The target was a MerR family transcriptional regulator from Frankiaceae, or possibly a single domain of one. Its site was a mostly helical surface, flanked by loops and strands, where arginines surrounded exposed tyrosines.

Target sequence: MRPVDEELVPIDEVARRVGLRASAIRYYEQRGLIAPAVRSAGRRWYRPAEIRRLAVIRYWQRSALMSLDDIADLLAGRPDPTWARVIETQIESLQAKADRLRAARALLEHTLEHHRDAPPDGCPHYEQLIWTSEGHAGHHDEQR

Starting binder, a 69-residue helical miniprotein: SSDSEVVERAIEAFEKFLENENDPDKAEEALDALYDVIERSGLDDEEKEQAAEFISDDAFERVLERAES

The predicted pose of the binder on its target:
């Protein structure tokens, strides 16, 4: 395979192939994650290597819910410990989010149990909760 | 939020500017300016990414088409 013979693909077709919007691809370029292989008359063109890189960006973003800054660190190609550190940090972040979602679900289930037929207007517990920075359902009963 | 409204207005202004623009270089300069507004906003990273994804694909493509004719 020779660089001159590689397929050049315009941004709108790349977007369709990878399942991204062209605006997202331009924004990834702005963030320094990707560059087109060629610009001609203002139009962006990509080769297989760039298309693969976009697919990798989409994979980490959607499958692991990673930020673009973290994806940039992964794409920098530095070996352990930077690679592992990024993954470990995201695992911890996702665990914290899962805990908050669990607490929010429990709050809603509790609300239905006590206020199924009408909003909790006038409920003393509800009045206390809306004026505090954190609701009781947001506290985890986990051991320290 | 007020930052979200500022960014939305900036996107609208960008797209309006592009409606009659024939010069791809000026379109790119306008896009860079829009990205500066997004990046300087108080939005978090996820909100910034979402805002950037709402920028019209069609507006930029139409500038390129006009430049070719």
């Amino acid at each position: 395979m020779r660089p001159v013979d590689e397929e050049l693909v315009p941004i709108d077709e790349v977007a369709r192939r990878v399942g991204l919007r062209a605006s997202a691809i331009r924004y990834y370029e702005q963030r320094g994650l990707i560059a087109p292989a060629v610009r001609s008359a203002g139009r962006r063109w990509y080769r297989p290597a760039e298309i693969r890189r976009l697919a990798v960006i989409r994979y980490w973003q959607r499958s692991a819910l990673m930020s673009l800054d973290d994806i940039a660190d992964l794409l920098a190609g530095r070996p352990d410990p930077t690679w592992a550190r990024v993954i470990e940090t995201q695992i911890e972040s996702l665990q914290a989010k899962a805990d908050r979602l669990r607490a929010a679900r429990a709050l809603l289930e509790h609300t239905l149990e006590h206020h199924r037929d009408a909003p909790p207007d006038g409920c003393p517990h509800y009045e206390q909760l809306i004026w505090t920075s954190e609701g009781h359902a947001g506290h985890h009963d986990e051991q320290r | 939020s007020s930052d979200s409204e500022v960014v939305e207005r900036a996107i609208e202004a960008f797209e309006k500017f592009l409606e009659n623009e024939n010069d791809p270089d000026k379109a790119e300069e306008a896009l860079d300016a829009l990205y500066d507004v997004i990046e300087r906003s108080g939005l978090d990273d996820e909100e910034k990414e979402q805002a950037a994804e709402f920028i019209s694909d069609d507006a930029f493509e139409r500038v390129l088409e006009r430049a070719e004719s």

The site centred on target R21 to R31, with R39 to R44 on one side and Q61, S67 and L68 on the other. All structures and binding effects here were predicted by computer, not measured in a lab. Each round mutated the reference, meaning the best binder up to that point.

## Round 1: Y35->W, E53->D, D57->W

With Y35->W, E53->D and D57->W, predicted binding was sharply reduced. Binder Y35 had rested against target R26, Y27 and Q30, while the backbone of E53 hydrogen-bonded to target R21 and S23. D57 had hydrogen-bonded to target A22 and S23 and formed a salt bridge with R26. Tryptophan cannot reproduce that carboxylate chemistry, making position 57 a suspect, but the variant could not be placed reliably and no mutation was isolated.

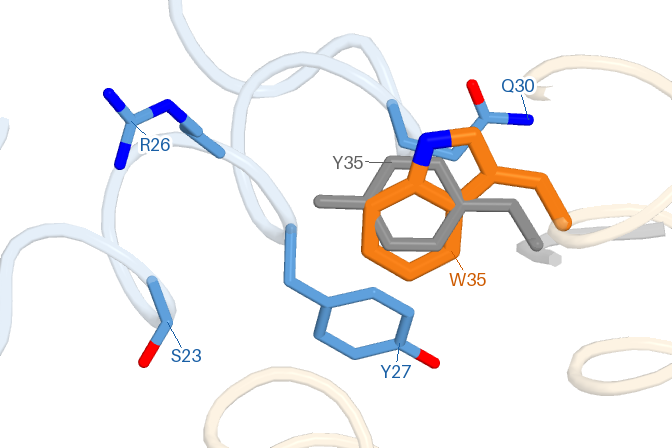
Y35->W is shown with target S23, R26, Y27 and Q30, with the old side chain gray, the new one orange and target residues blue. Dashes in these pictures mark polar contacts in a single prediction; some don't hold up in repeat predictions, and the text doesn't count them.

## Round 2: E61->Y

E61->Y, in binder helix 4, reduced predicted binding by a large margin. The glutamate had sat near target D12, so removing a like charge might have seemed helpful, yet no dependable complex emerged. The starting contacts did not explain this, although target R43 was also nearby and may have favored an acid.

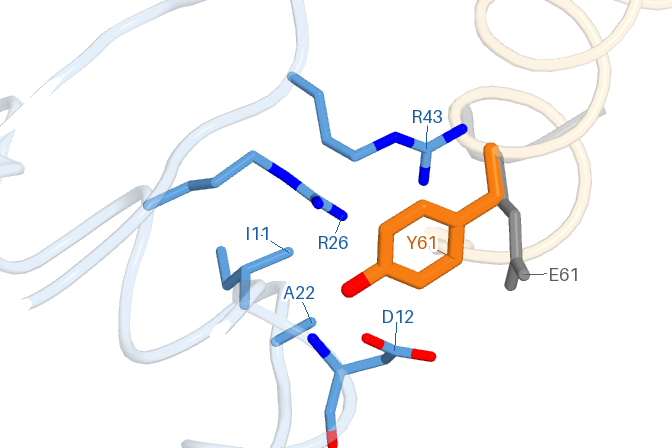
E61->Y is laid onto the earlier design's pose, near target D12, R26 and R43.

## Round 3: E39->Y

Predicted binding was greatly reduced by E39->Y. From binder helix 2, E39 had hydrogen-bonded to target Y27. The variant's position was uncertain, but a large, rigid ring was probably ill suited to presenting a polar group at the same spot.

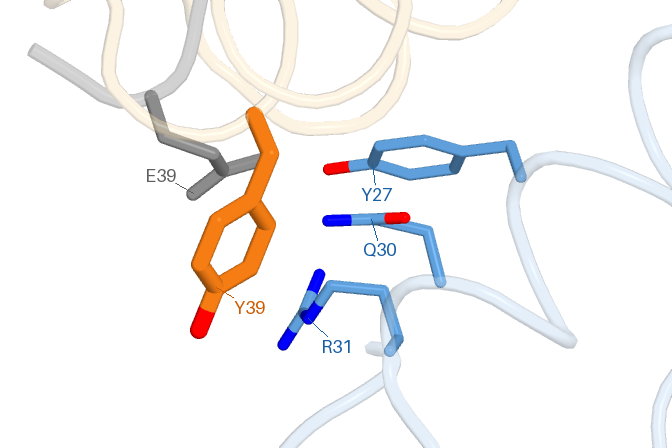
E39->Y is shown beside target Y27, Q30 and R31.

## Round 4: P24->L, E49->H, L64->D

The combination of P24->L, E49->H and L64->D left predicted binding much reduced. Binder P24 had only grazed target A41 and G42. E49 had lain against target Y27 and L68 and hydrogen-bonded to Q61, and L64 had covered target G42 and R43. Aspartate would give up much of leucine's nonpolar surface, but with no trustworthy arrangement to inspect, any of the three could have been responsible.

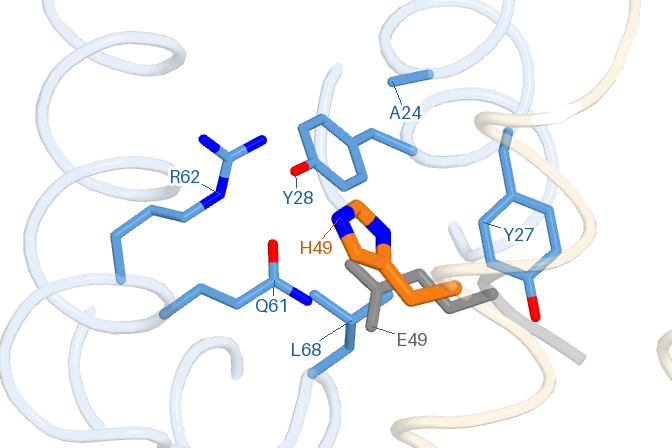
E49->H is shown among target A24, Y27, Y28, Q61 and L68.

## Round 5: E68->H

E68->H alone reduced predicted binding severely. Binder E68, near the end of helix 4, had formed a salt bridge with target R43. Histidine carries no negative charge, and the variant did not settle into a clear position, suggesting that this charge pair mattered despite lying at the edge.

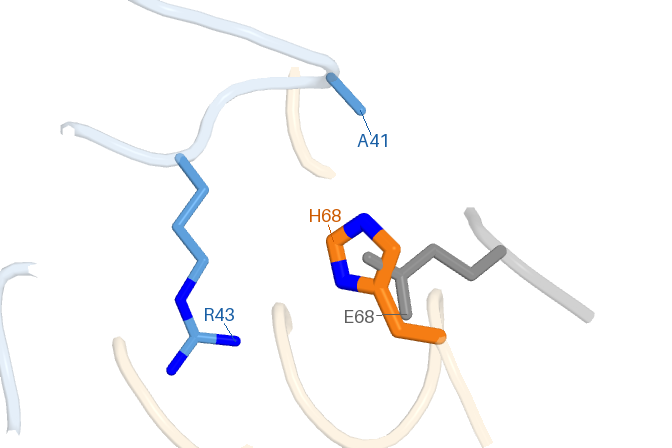
E68->H is shown next to target A41 and R43.

## Round 6: Y35->W, E39->Q, E53->Q

When Y35->W, E39->Q and E53->Q were combined, predicted binding was heavily reduced. Binder Y35 and E39 had both hydrogen-bonded to target Y27, and E53 had touched target A24. The variant enlarged a ring and removed two negative charges from a binder facing an arginine-rich surface. Either could have hurt, and the complex was too uncertain to tell.

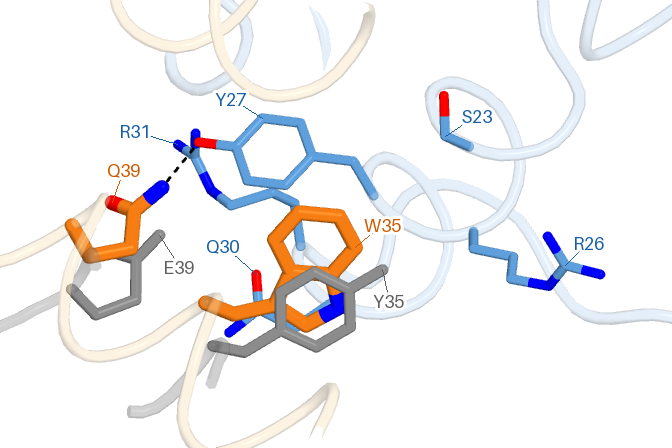
Y35->W and E39->Q are shown with target R26, Y27, Q30 and R31.

## Round 7: D32->E, E39->M, I55->P

D32->E, E39->M and I55->P together gave strongly reduced predicted binding. Binder D32 had made marginal contact with target Q30, as had the loop residue I55 with target R21 and S23. Methionine would forfeit the hydrogen bond from E39 to target Y27, while proline could distort the loop leading to binder D57. Both explanations remained guesses, since no convincing binding mode appeared.

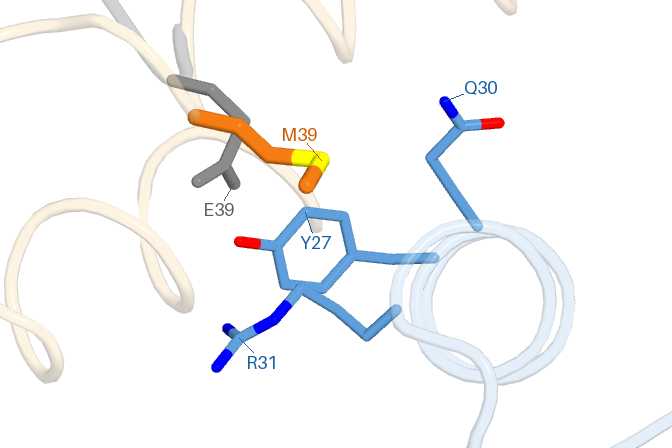
E39->M is shown facing target Y27, Q30 and R31.

## Round 8: I55->V, S56->N, E68->L

Predicted binding was again much reduced with I55->V, S56->N and E68->L. Binder I55 and S56 had merely brushed target R21, whereas E68 had paired with target R43. The variant lacked a reliable placement. Losing that salt bridge would fit round 5, though the loop mutations could also have contributed.

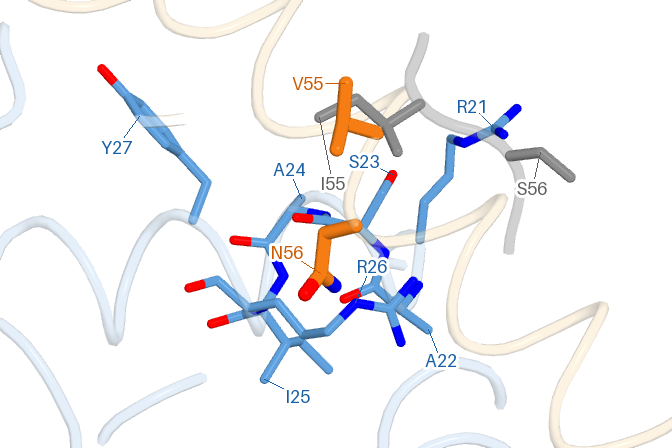
S56->N and I55->V are laid onto the earlier design's pose, alongside target R21 to Y27.

## Round 9: Y35->F, E49->L, A52->V

Y35->F, E49->L and A52->V left predicted binding essentially unchanged. Binder F35 kept the ring contacts with target R26, Y27 and Q30 but lost the hydrogen bond to the Y27 backbone. L49 met target A24 and Y28 in place of Y27, Q61 and L68. V52 retained alanine's contact with target Y27 and added contact and a backbone hydrogen bond with S23.

The binder also shifted. Its E28 and D32 gained salt bridges with target R26, while E53 and D57 lost hydrogen bonds to target S23 and A22, respectively. Gains and losses apparently cancelled, and the starting binder remained the reference.

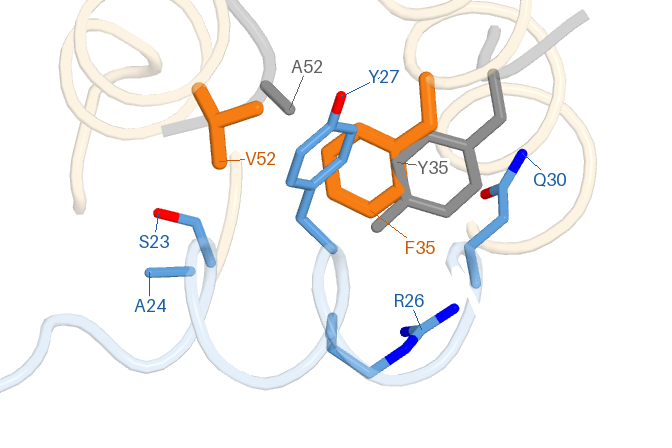
Y35->F and A52->V are shown with target S23, A24, R26, Y27 and Q30.

## Round 10: P24->R, A52->D, D57->K

A large reduction in predicted binding followed P24->R, A52->D and D57->K. Binder A52 had offered a methyl group to target Y27, where aspartate would be costly to bury. Lysine at 57 would turn an attraction to target R26 into repulsion, and arginine at 24 added more positive charge. The complex was unresolved, so these effects could not be separated.

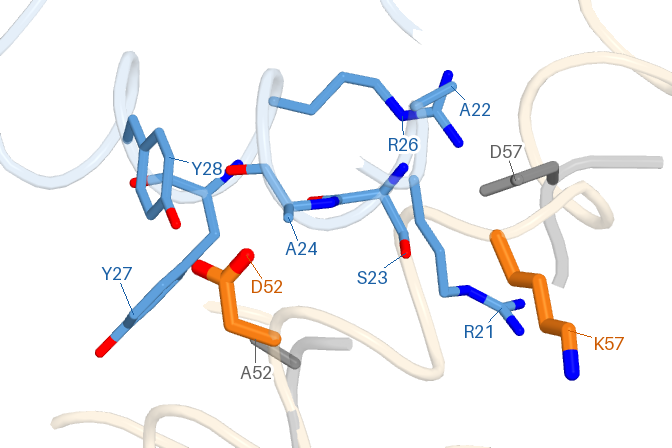
D57->K and A52->D are laid onto the earlier design's pose, near target R21, S23, R26 and Y27.

## Round 11: D57->H

On its own, D57->H reduced predicted binding drastically, leaving no well-defined complex. Binder D57 had accepted hydrogen bonds from the backbone of target A22 and S23 while pairing with R26. A compact carboxylate suits the exposed backbone NH groups at the start of a helix. Histidine, like tryptophan and lysine earlier, presumably lacked both the shape and the charge.

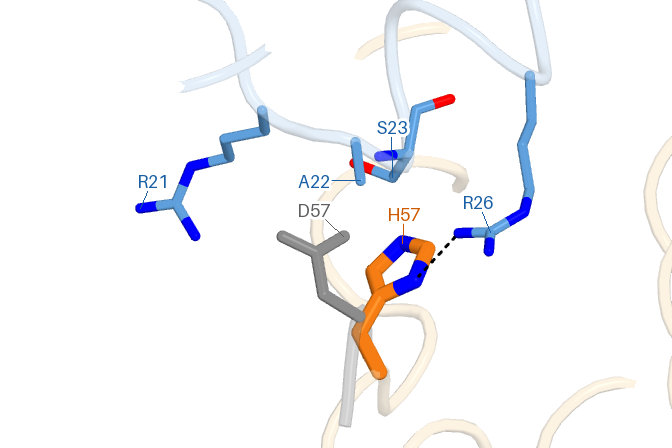
D57->H is shown against target R21, A22, S23 and R26.

## Round 12: E39->N

E39->N improved predicted binding. Binder N39 preserved the hydrogen bond to target Y27 and added one to Q30. Asparagine is short and can both donate and accept, which may have let it bridge these neighbors. That would fit the poorer variants carrying the longer tyrosine, glutamine or methionine, although only tyrosine was tested alone. This design became the reference.

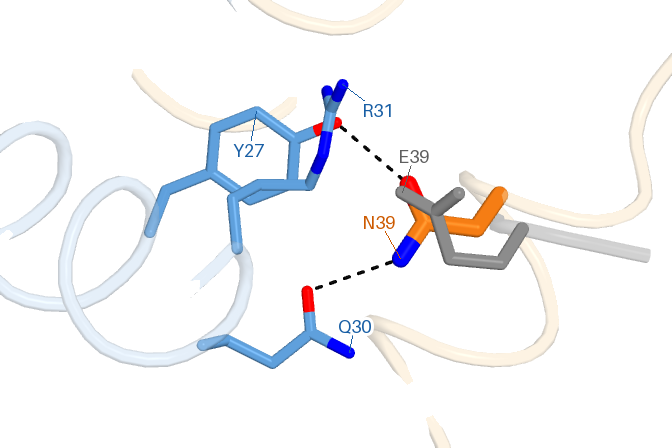
E39->N is shown with target Y27, Q30 and R31.

## Round 13: E53->M, I55->V, L64->R

Adding E53->M, I55->V and L64->R reduced predicted binding steeply. In the reference, the backbones of binder E53 and I55 had hydrogen-bonded to target R21, and L64 had leaned on target G42 and R43. Arginine at 64 would bring positive charge against R43, a plausible cause, but the variant's placement was doubtful and the mutations were not tested singly.

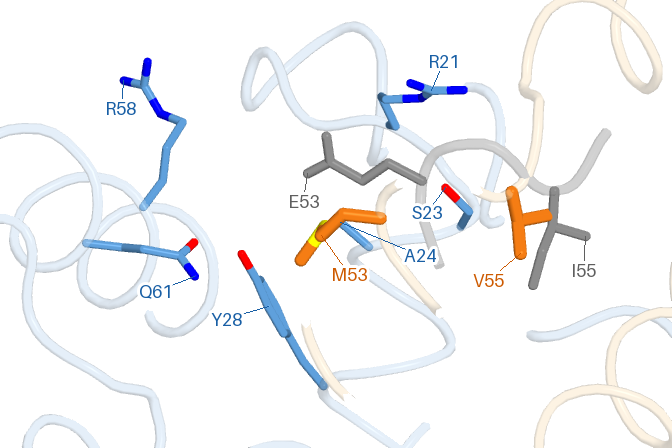
E53->M and I55->V are shown near target R21, S23, A24 and Y28.

## Round 14: Y35->F

With only Y35->F added, predicted binding was greatly reduced. The binder's ring still touched target R26, Y27 and Q30, but its hydrogen bond to the Y27 backbone was gone. Binder E28 and D32 gained salt bridges with target R26. However, E61 lost the bridge it made to target R43 in the reference, and L64 left target G42 and R43. The hydroxyl may have helped orient the binder so that helix 4 stayed engaged.

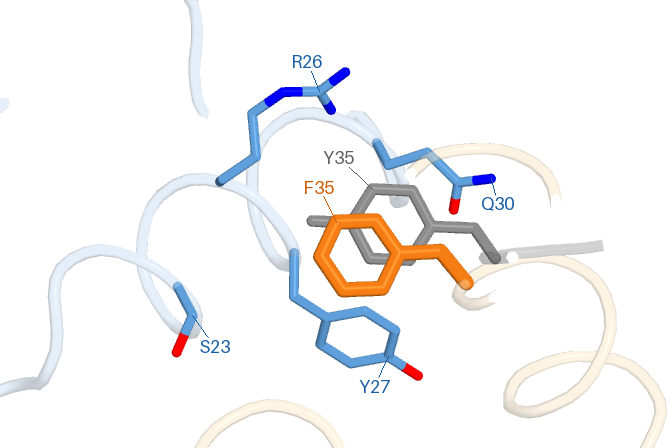
Y35->F is shown with target S23, R26, Y27 and Q30.

## Round 15: Y35->F, E49->L, S56->N

Predicted binding was improved by Y35->F, E49->L and S56->N together. Binder F35 again kept its ring contacts without the hydrogen bond. L49 exchanged glutamate's contacts with target Q61 and L68 for contacts with A24 and Y28, and N56 made no lasting target contact. Elsewhere, binder L31 reached target R26, D32 and D36 hydrogen-bonded to target Q30, and D45 moved away from the like charge of target D69.

Given round 14, the other mutations evidently offset the missing hydroxyl. Leucine against a nonpolar patch was the likelier reason, but it was not isolated. All three were carried forward with N39.

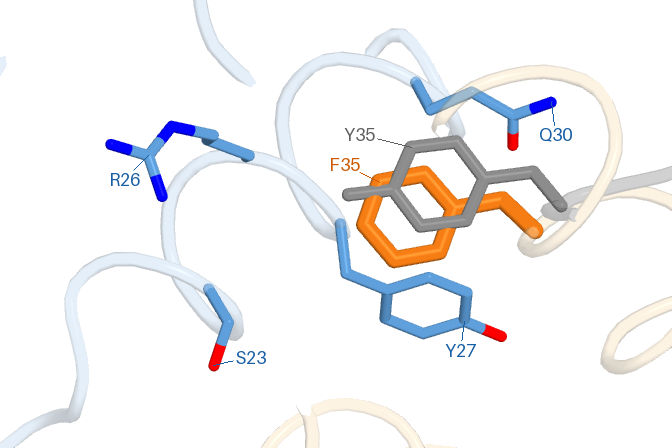
Y35->F is shown beside target S23, R26, Y27 and Q30.

## Round 16: A52->V

A52->V improved predicted binding further and entered the reference. Binder A52 had already touched target Y27 and made a backbone hydrogen bond to S23. Valine kept both and also pressed against target S23 and A24. Binder L49 and E53 lost contact with A24, and D45 lost a hydrogen bond to target L68, but the branched side chain seemingly filled the space well enough to compensate.

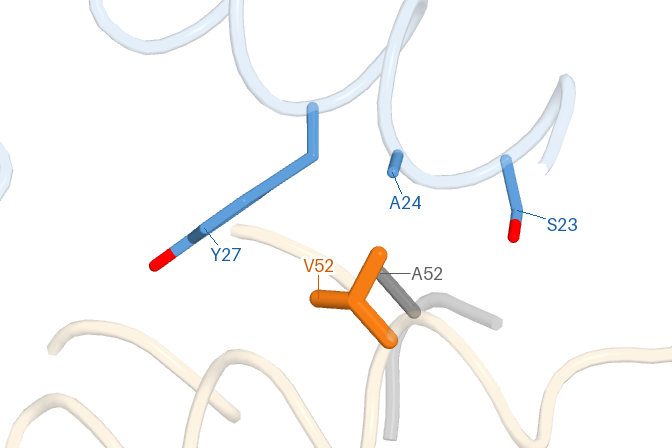
A52->V is shown against target S23, A24 and Y27.

## Round 17: E28->L

E28->L caused a major reduction in predicted binding. Binder E28, in helix 2, had formed salt bridges with target R39 and R44. Leucine could make neither, which probably explains why the variant found no consistent place on the target.

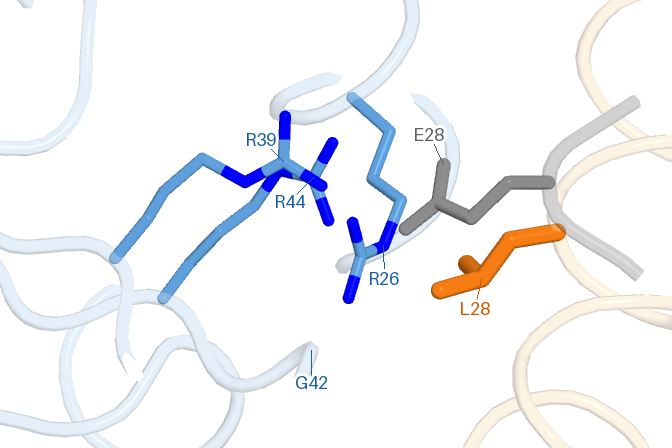
E28->L is shown among target R26, R39, G42 and R44.

## What the predictions favored

The best design came from round 16 and carried Y35->F, E39->N, E49->L, A52->V and S56->N. Its predicted binding was greatly improved over the start, with a confidently modelled interface.

Final binder: SSDSEVVERAIEAFEKFLENENDPDKAEEALDALFDVINRSGLDDEEKLQAVEFINDDAFERVLERAES

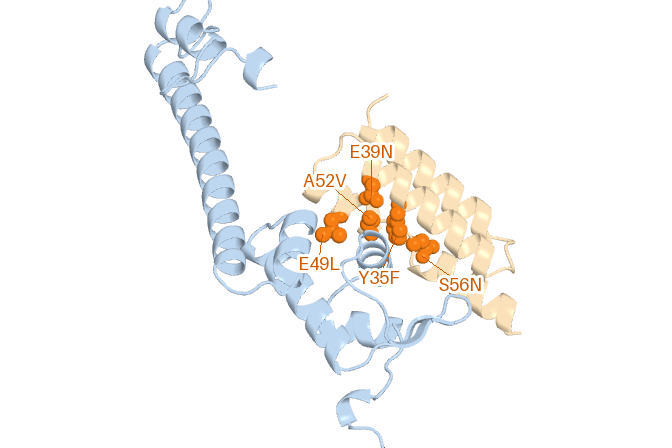
The whole final complex is shown with the target pale blue, the binder pale orange and side chains that differ from the start as orange spheres.

The predictions favored acids facing the target's arginines. Binder E28 paired with target R39 and R44, and E61 and E68 with R43. Binder D57 ended up paired with target R21 while hydrogen-bonding to A22 and S23. Every single mutation tried at these four positions greatly reduced predicted binding, even at E61, which sat near an acid.

In the middle, they favored a short amide at binder 39 for target Y27 and Q30, and a small branched hydrophobe at 52 for target S23, A24 and Y27. Position 35 held an aromatic ring over target R26, Y27 and Q30, with phenylalanine acceptable only alongside other mutations. Binder L31 and F60 against target R26, L64 against G42 and R43, and L49 against Q61 completed the packing, though their separate contributions were untested.

The predictions argued against replacing the anchoring acids, putting a bulky ring at 39 or removing the hydroxyl at 35 in isolation. On weaker evidence from combined mutations, they also discouraged tryptophan at 35, charge at 52 or 64, and positive residues aimed at this already positive surface.